Q: What is the target, and where does the binder sit?

A: It is the protein component of ribonuclease P, the enzyme that trims precursor tRNA. A nanobody is modelled against a strand, nearby loops and the end of the last helix. All structures and binding outcomes here are computed, not measured.

Q: These are the starting sequences, numbered sequentially rather than by an antibody scheme.

Target: MNTFKKEERLCSRKSLDLLFKNGSSFLLYPYRISYLFVSEAQRFPVQVVINVAKKRYKRAVDRNLIKRRIREAYRLQKEQELYTLLPGNNPLLLLSVQFVGKKIYDFSFLEKKLSAAFKRLTADLEVKKPNTGKSDEGN

Nanobody: QVQLVETGGGLVQPGGSLRLSCTASGFTLSDYIVTWYRQAPGKQRELVAVIGRSGSFTNYTDSVRGRFTISRDNTKNMVYLQMNSLKPEDTAVYYCNVPRNDSWGQGTQVTVSS

What forms the starting interface?

A: Nanobody L47, V50 and F57 lie against target F37, while CDR2 hydrogen-bonds to target D124. Mutations are always in the nanobody, and each design is compared with the reference, the best so far.

Q: What happens with G52A, R53A and S56K in CDR2?

A: The predicted effect is negative. In the reference, G52 grazes target D124, while R53 and S56 hydrogen-bond to it. The mutant cannot be placed reliably, so any disruption of that network is an inference.

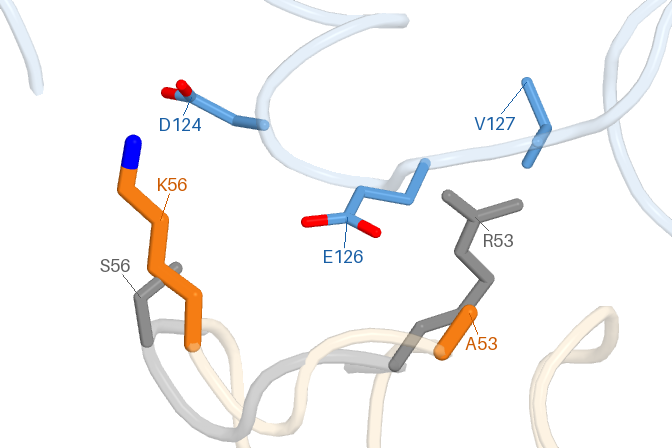
R53A and S56K near target D124, E126 and V127, with old side chains gray, new ones orange and the target blue. These views use one predicted model apiece and draw its polar contacts as dashes; a bond that most other predictions lack is treated as absent in the text.

Q: And Y32F, G52L and T58F?

A: They are strongly disfavored by the calculation. Y32, in CDR1, has no steady contact, and G52 and T58 only brush target D124 and S24. No dependable pose emerges; perhaps the larger side chains crowd CDR2.

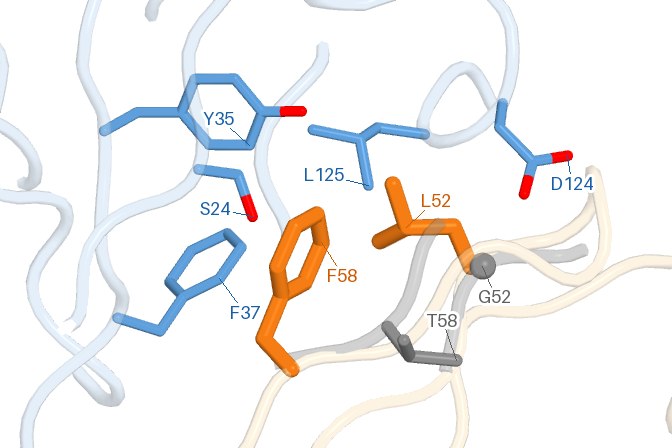
T58F and G52L overlaid on the reference pose, near target S24, F37 and D124.

Q: What about D31N, G52L and T58R?

A: Predicted binding is much weaker. D31, in CDR1, only skims target V127, and the new placement is uncertain. Positions 52 and 58 again change together, so their effects cannot be separated.

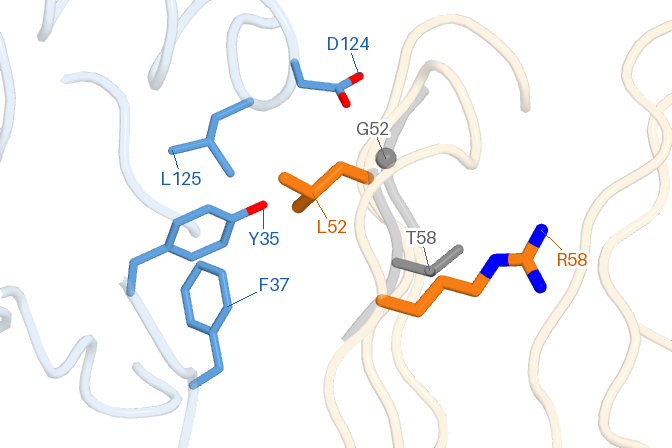
G52L and T58R near target Y35, F37, D124 and L125.

Q: How do I33F, V50R and G52Y fare?

A: They are predicted to be highly deleterious. I33 touches target P87 and L125, and V50 meets target F37. Added bulk and charge plausibly suit this greasy patch poorly, though no trustworthy pose confirms it.

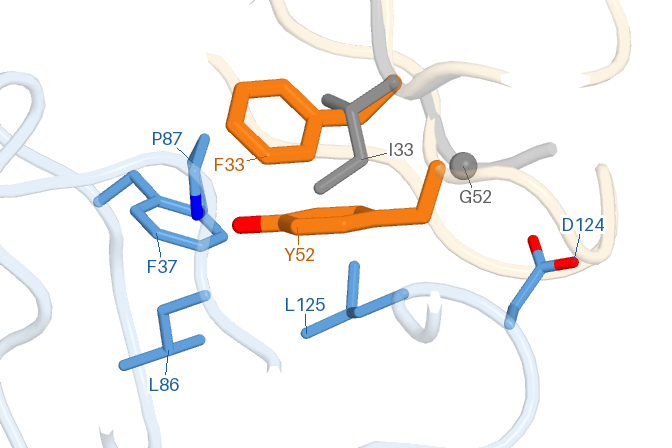
I33F and G52Y overlaid on the reference pose, near target F37, P87 and L125.

Q: What do R53G, G55R and P99N do?

A: The calculation disfavors them. They remove R53's side chain from target E126, enlarge a glycine beside target D124, and replace the CDR3 proline resting on target P87 and P91. With the pose unresolved, the cause is unclear.

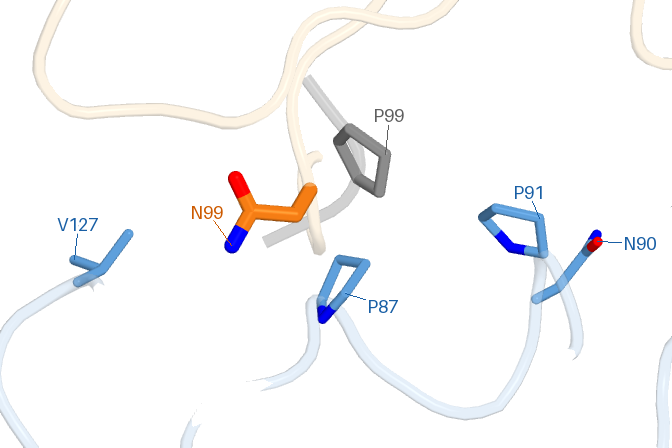
P99N overlaid on the reference pose, near target P87, N90 and P91.

Q: And D31H, S56K and F57Y?

A: Predicted binding is stronger, and this becomes the reference. The backbone hydrogen bonds at 56 and 57 move from target D124 to E126. Y57 keeps an aromatic ring against target F37 and L125, and R53 reaches target K128 and K129. H31 makes no steady contact, and N59 and R65 lose hydrogen bonds. The repositioned CDR2 may explain the gain, but no single mutation can be credited.

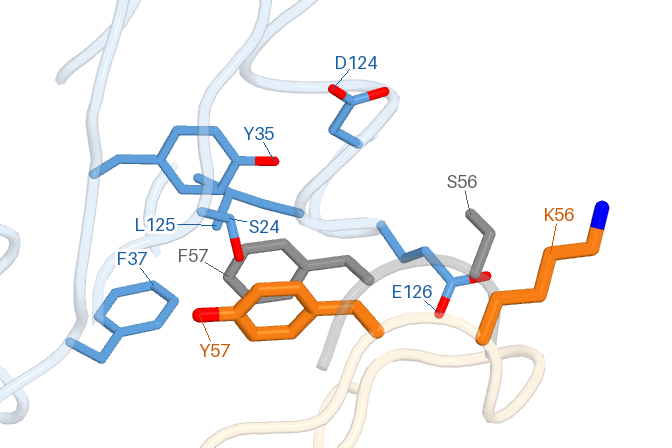
F57Y and S56K near target F37, D124, L125 and E126.

Q: What about I33L, R53Y and S54T?

A: The predicted effect is strongly positive, so these are carried forward too. L33 contacts target F37 and V127, where isoleucine met P87 and V127. Y53 lies along target E126 to K128, pairing backbone to backbone with E126. T54 keeps serine's hydrogen bonds to E126 and adds packing, while R100 in CDR3 gains target K128 and P130. An uncharged ring may suit this lysine-rich stretch better than arginine.

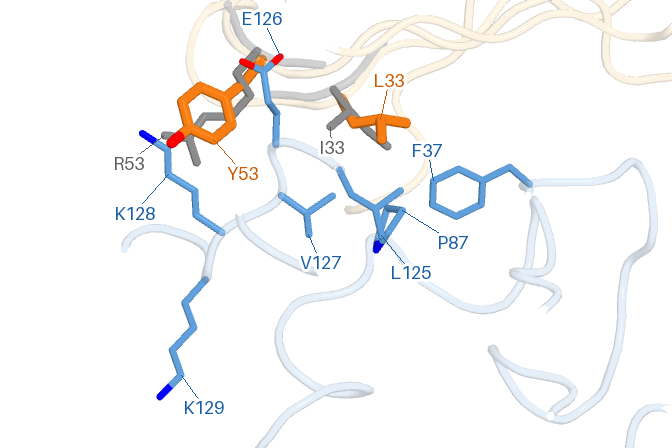
R53Y and I33L near target F37, E126, V127 and K128.

Q: How do G52Y, P99R and R100Q compare?

A: Predicted binding falls sharply. In the reference, G52 sits close to target L125 and E126, P99 meets target P87 and P91, and R100 hydrogen-bonds to target backbone at L85 to P87 and K128. The mutant has no reliable placement, so either loop could be responsible.

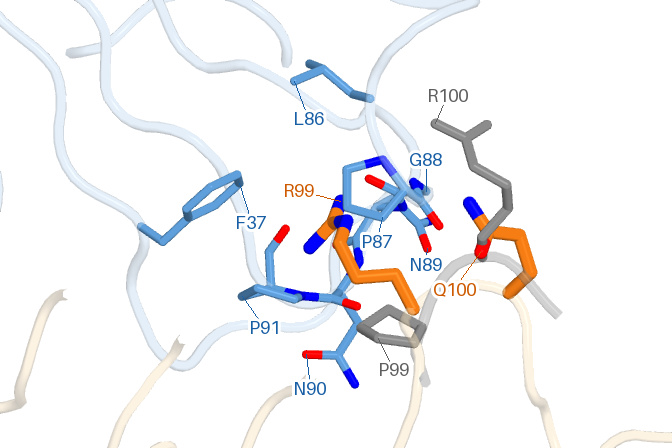
R100Q and P99R overlaid on the reference pose, near target L86, P87 and P91.

Q: What follows from Y32D, Y53R and Y57V?

A: The calculation heavily disfavors them. The pose shifts, and CDR2's hydrogen bonds return from target E126 to D124. V57 loses target F37, R53 sits near the like charge of target K128, and framework Y37 loses its hydrogen bond to target N90. Position 32 stays out of steady contact, suggesting that the lost CDR2 rings matter more.

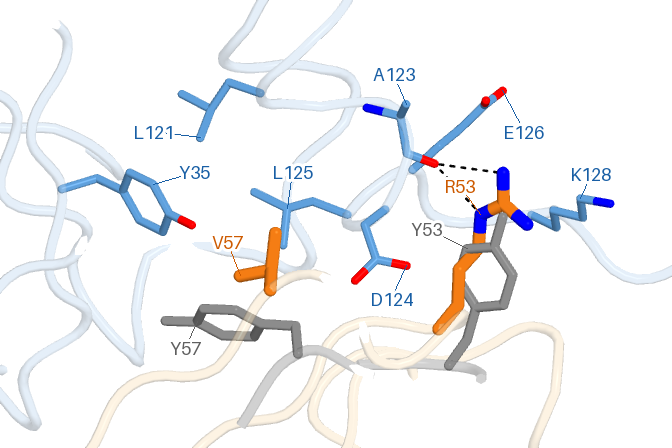
Y57V and Y53R near target Y35, D124, L125 and K128.

Q: And F27Y, P99D and R100K?

A: They are predicted to be neutral, and the reference stands. Position 27 has no steady contact either way. D99 and K100 give up CDR3's packing and hydrogen bonds and merely graze target G88. Meanwhile, H31 and Y32 gain contacts with target K129 and K128, respectively, which may compensate.

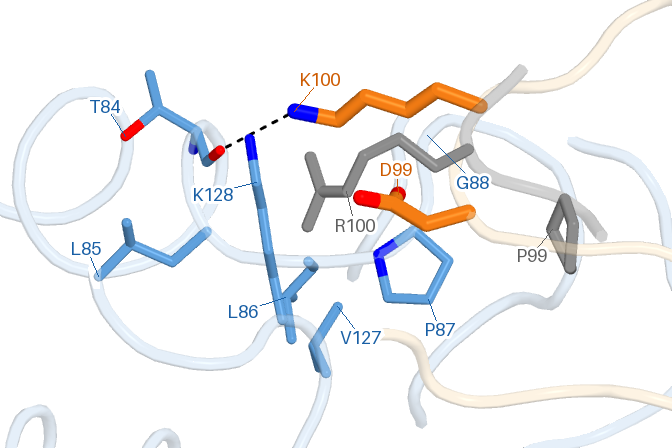
R100K and P99D near target L85, P87 and G88.

Q: What is the result of T35R, T54H and Y57A?

A: The predicted effect is strongly negative. T35 touches target P91, T54 hydrogen-bonds to target E126, and Y57 covers target F37 and L125. Alanine cannot replace that ring, and the larger residues may not fit, but the pose is too uncertain to tell.

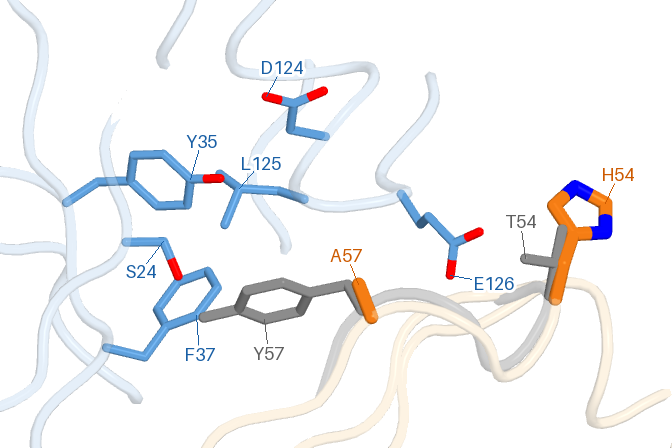
Y57A and T54H overlaid on the reference pose, near target F37, L125 and E126.

Q: What about H31D, Y53R and Y57L?

A: Predicted binding is weaker. The pose shifts: R53 hydrogen-bonds to target backbone at A123 to L125, and D31 trades histidine's bond to target K128 for backbone pairing with V127. L57 keeps target F37 and L125 but loses E126. That retained packing might explain why the loss is milder than in the valine design.

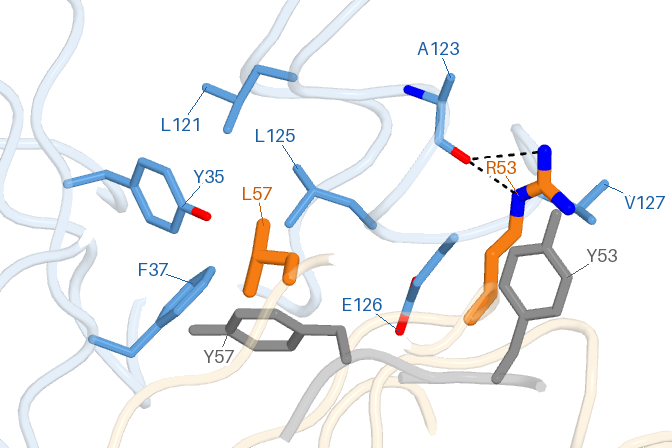
Y53R and Y57L near target F37, A123, L125 and E126.

Q: How do L33N, T35I and P99T turn out?

A: They are predicted to be severely deleterious, with no credible pose. T35 and P99 normally touch target P91, while L33 meets target F37 and V127. Polar asparagine on that hydrophobic surface is a plausible cause, though not an isolated one.

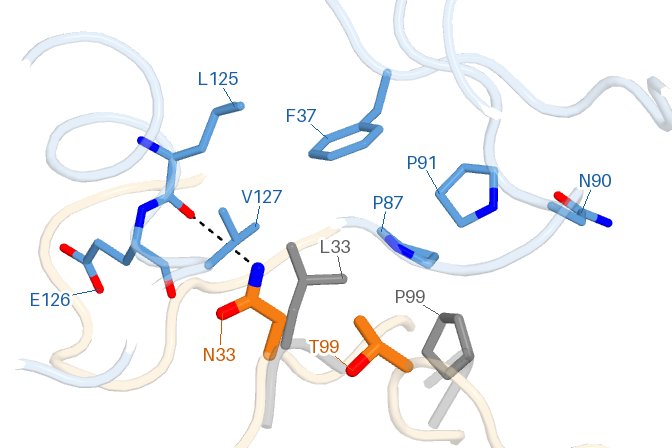
L33N and P99T overlaid on the reference pose, near target F37, P91 and V127.

Q: And G52L, Y53I and Y57K?

A: Predicted binding is far weaker. Both rings flanking target E126 are removed, the glycine is enlarged, and a charge replaces the contact with target F37. No firm placement shows which matters most.

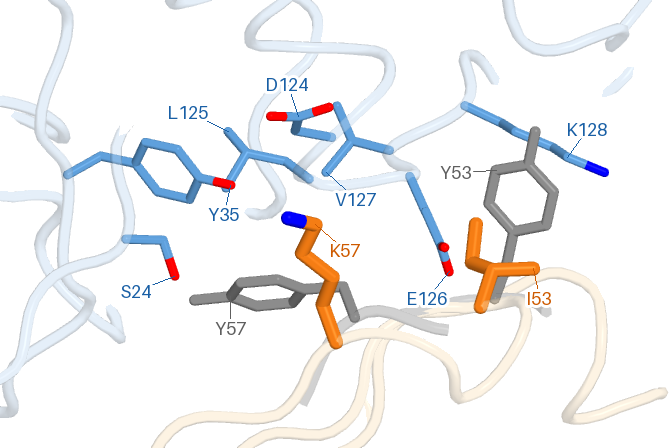
Y53I and Y57K overlaid on the reference pose, near target L125, E126 and V127.

Q: What about G52V, Y53E and Y57H?

A: These are strongly disfavored, and the pose is undetermined. Glutamate could repel target E126, histidine offers less hydrophobic surface than tyrosine, and valine may distort the loop.

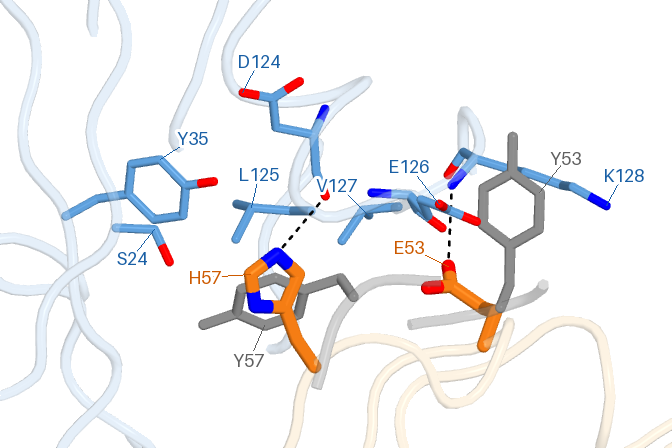
Y57H and Y53E overlaid on the reference pose, near target L125, E126 and K128.

Q: Which design is best overall?

A: The one carrying D31H, I33L, R53Y, S54T, S56K and F57Y. Its predicted binding is much stronger than the start's, with a confidently modelled interface.

Sequence: QVQLVETGGGLVQPGGSLRLSCTASGFTLSHYLVTWYRQAPGKQRELVAVIGYTGKYTNYTDSVRGRFTISRDNTKNMVYLQMNSLKPEDTAVYYCNVPRNDSWGQGTQVTVSS

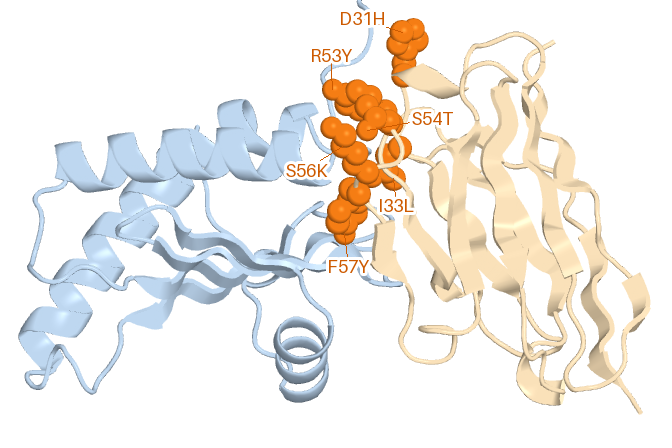
The final complex, with the target pale blue, the nanobody pale orange and mutated side chains as orange spheres.

Q: What does this target want from a binder?

A: The predictions favor hydrophobic cover for target F37, L125 and V127, supplied by nanobody L33, L47, V50 and Y57. They also favor CDR2 holding target E126 through backbone hydrogen bonds from 53 to 57, with tyrosines at 53 and 57 and a small hydroxyl side chain at 54. CDR3's P99 and R100 engage the loop around target P87, but appear replaceable when CDR1 gains contacts.

The calculation disfavors every design that replaces G52, perhaps because the loop needs glycine's small size or flexibility. Also best avoided are losing the ring at 57, returning arginine to 53, and putting polar or charged side chains against target F37. Because the mutations come in groups, each of these preferences remains an inference.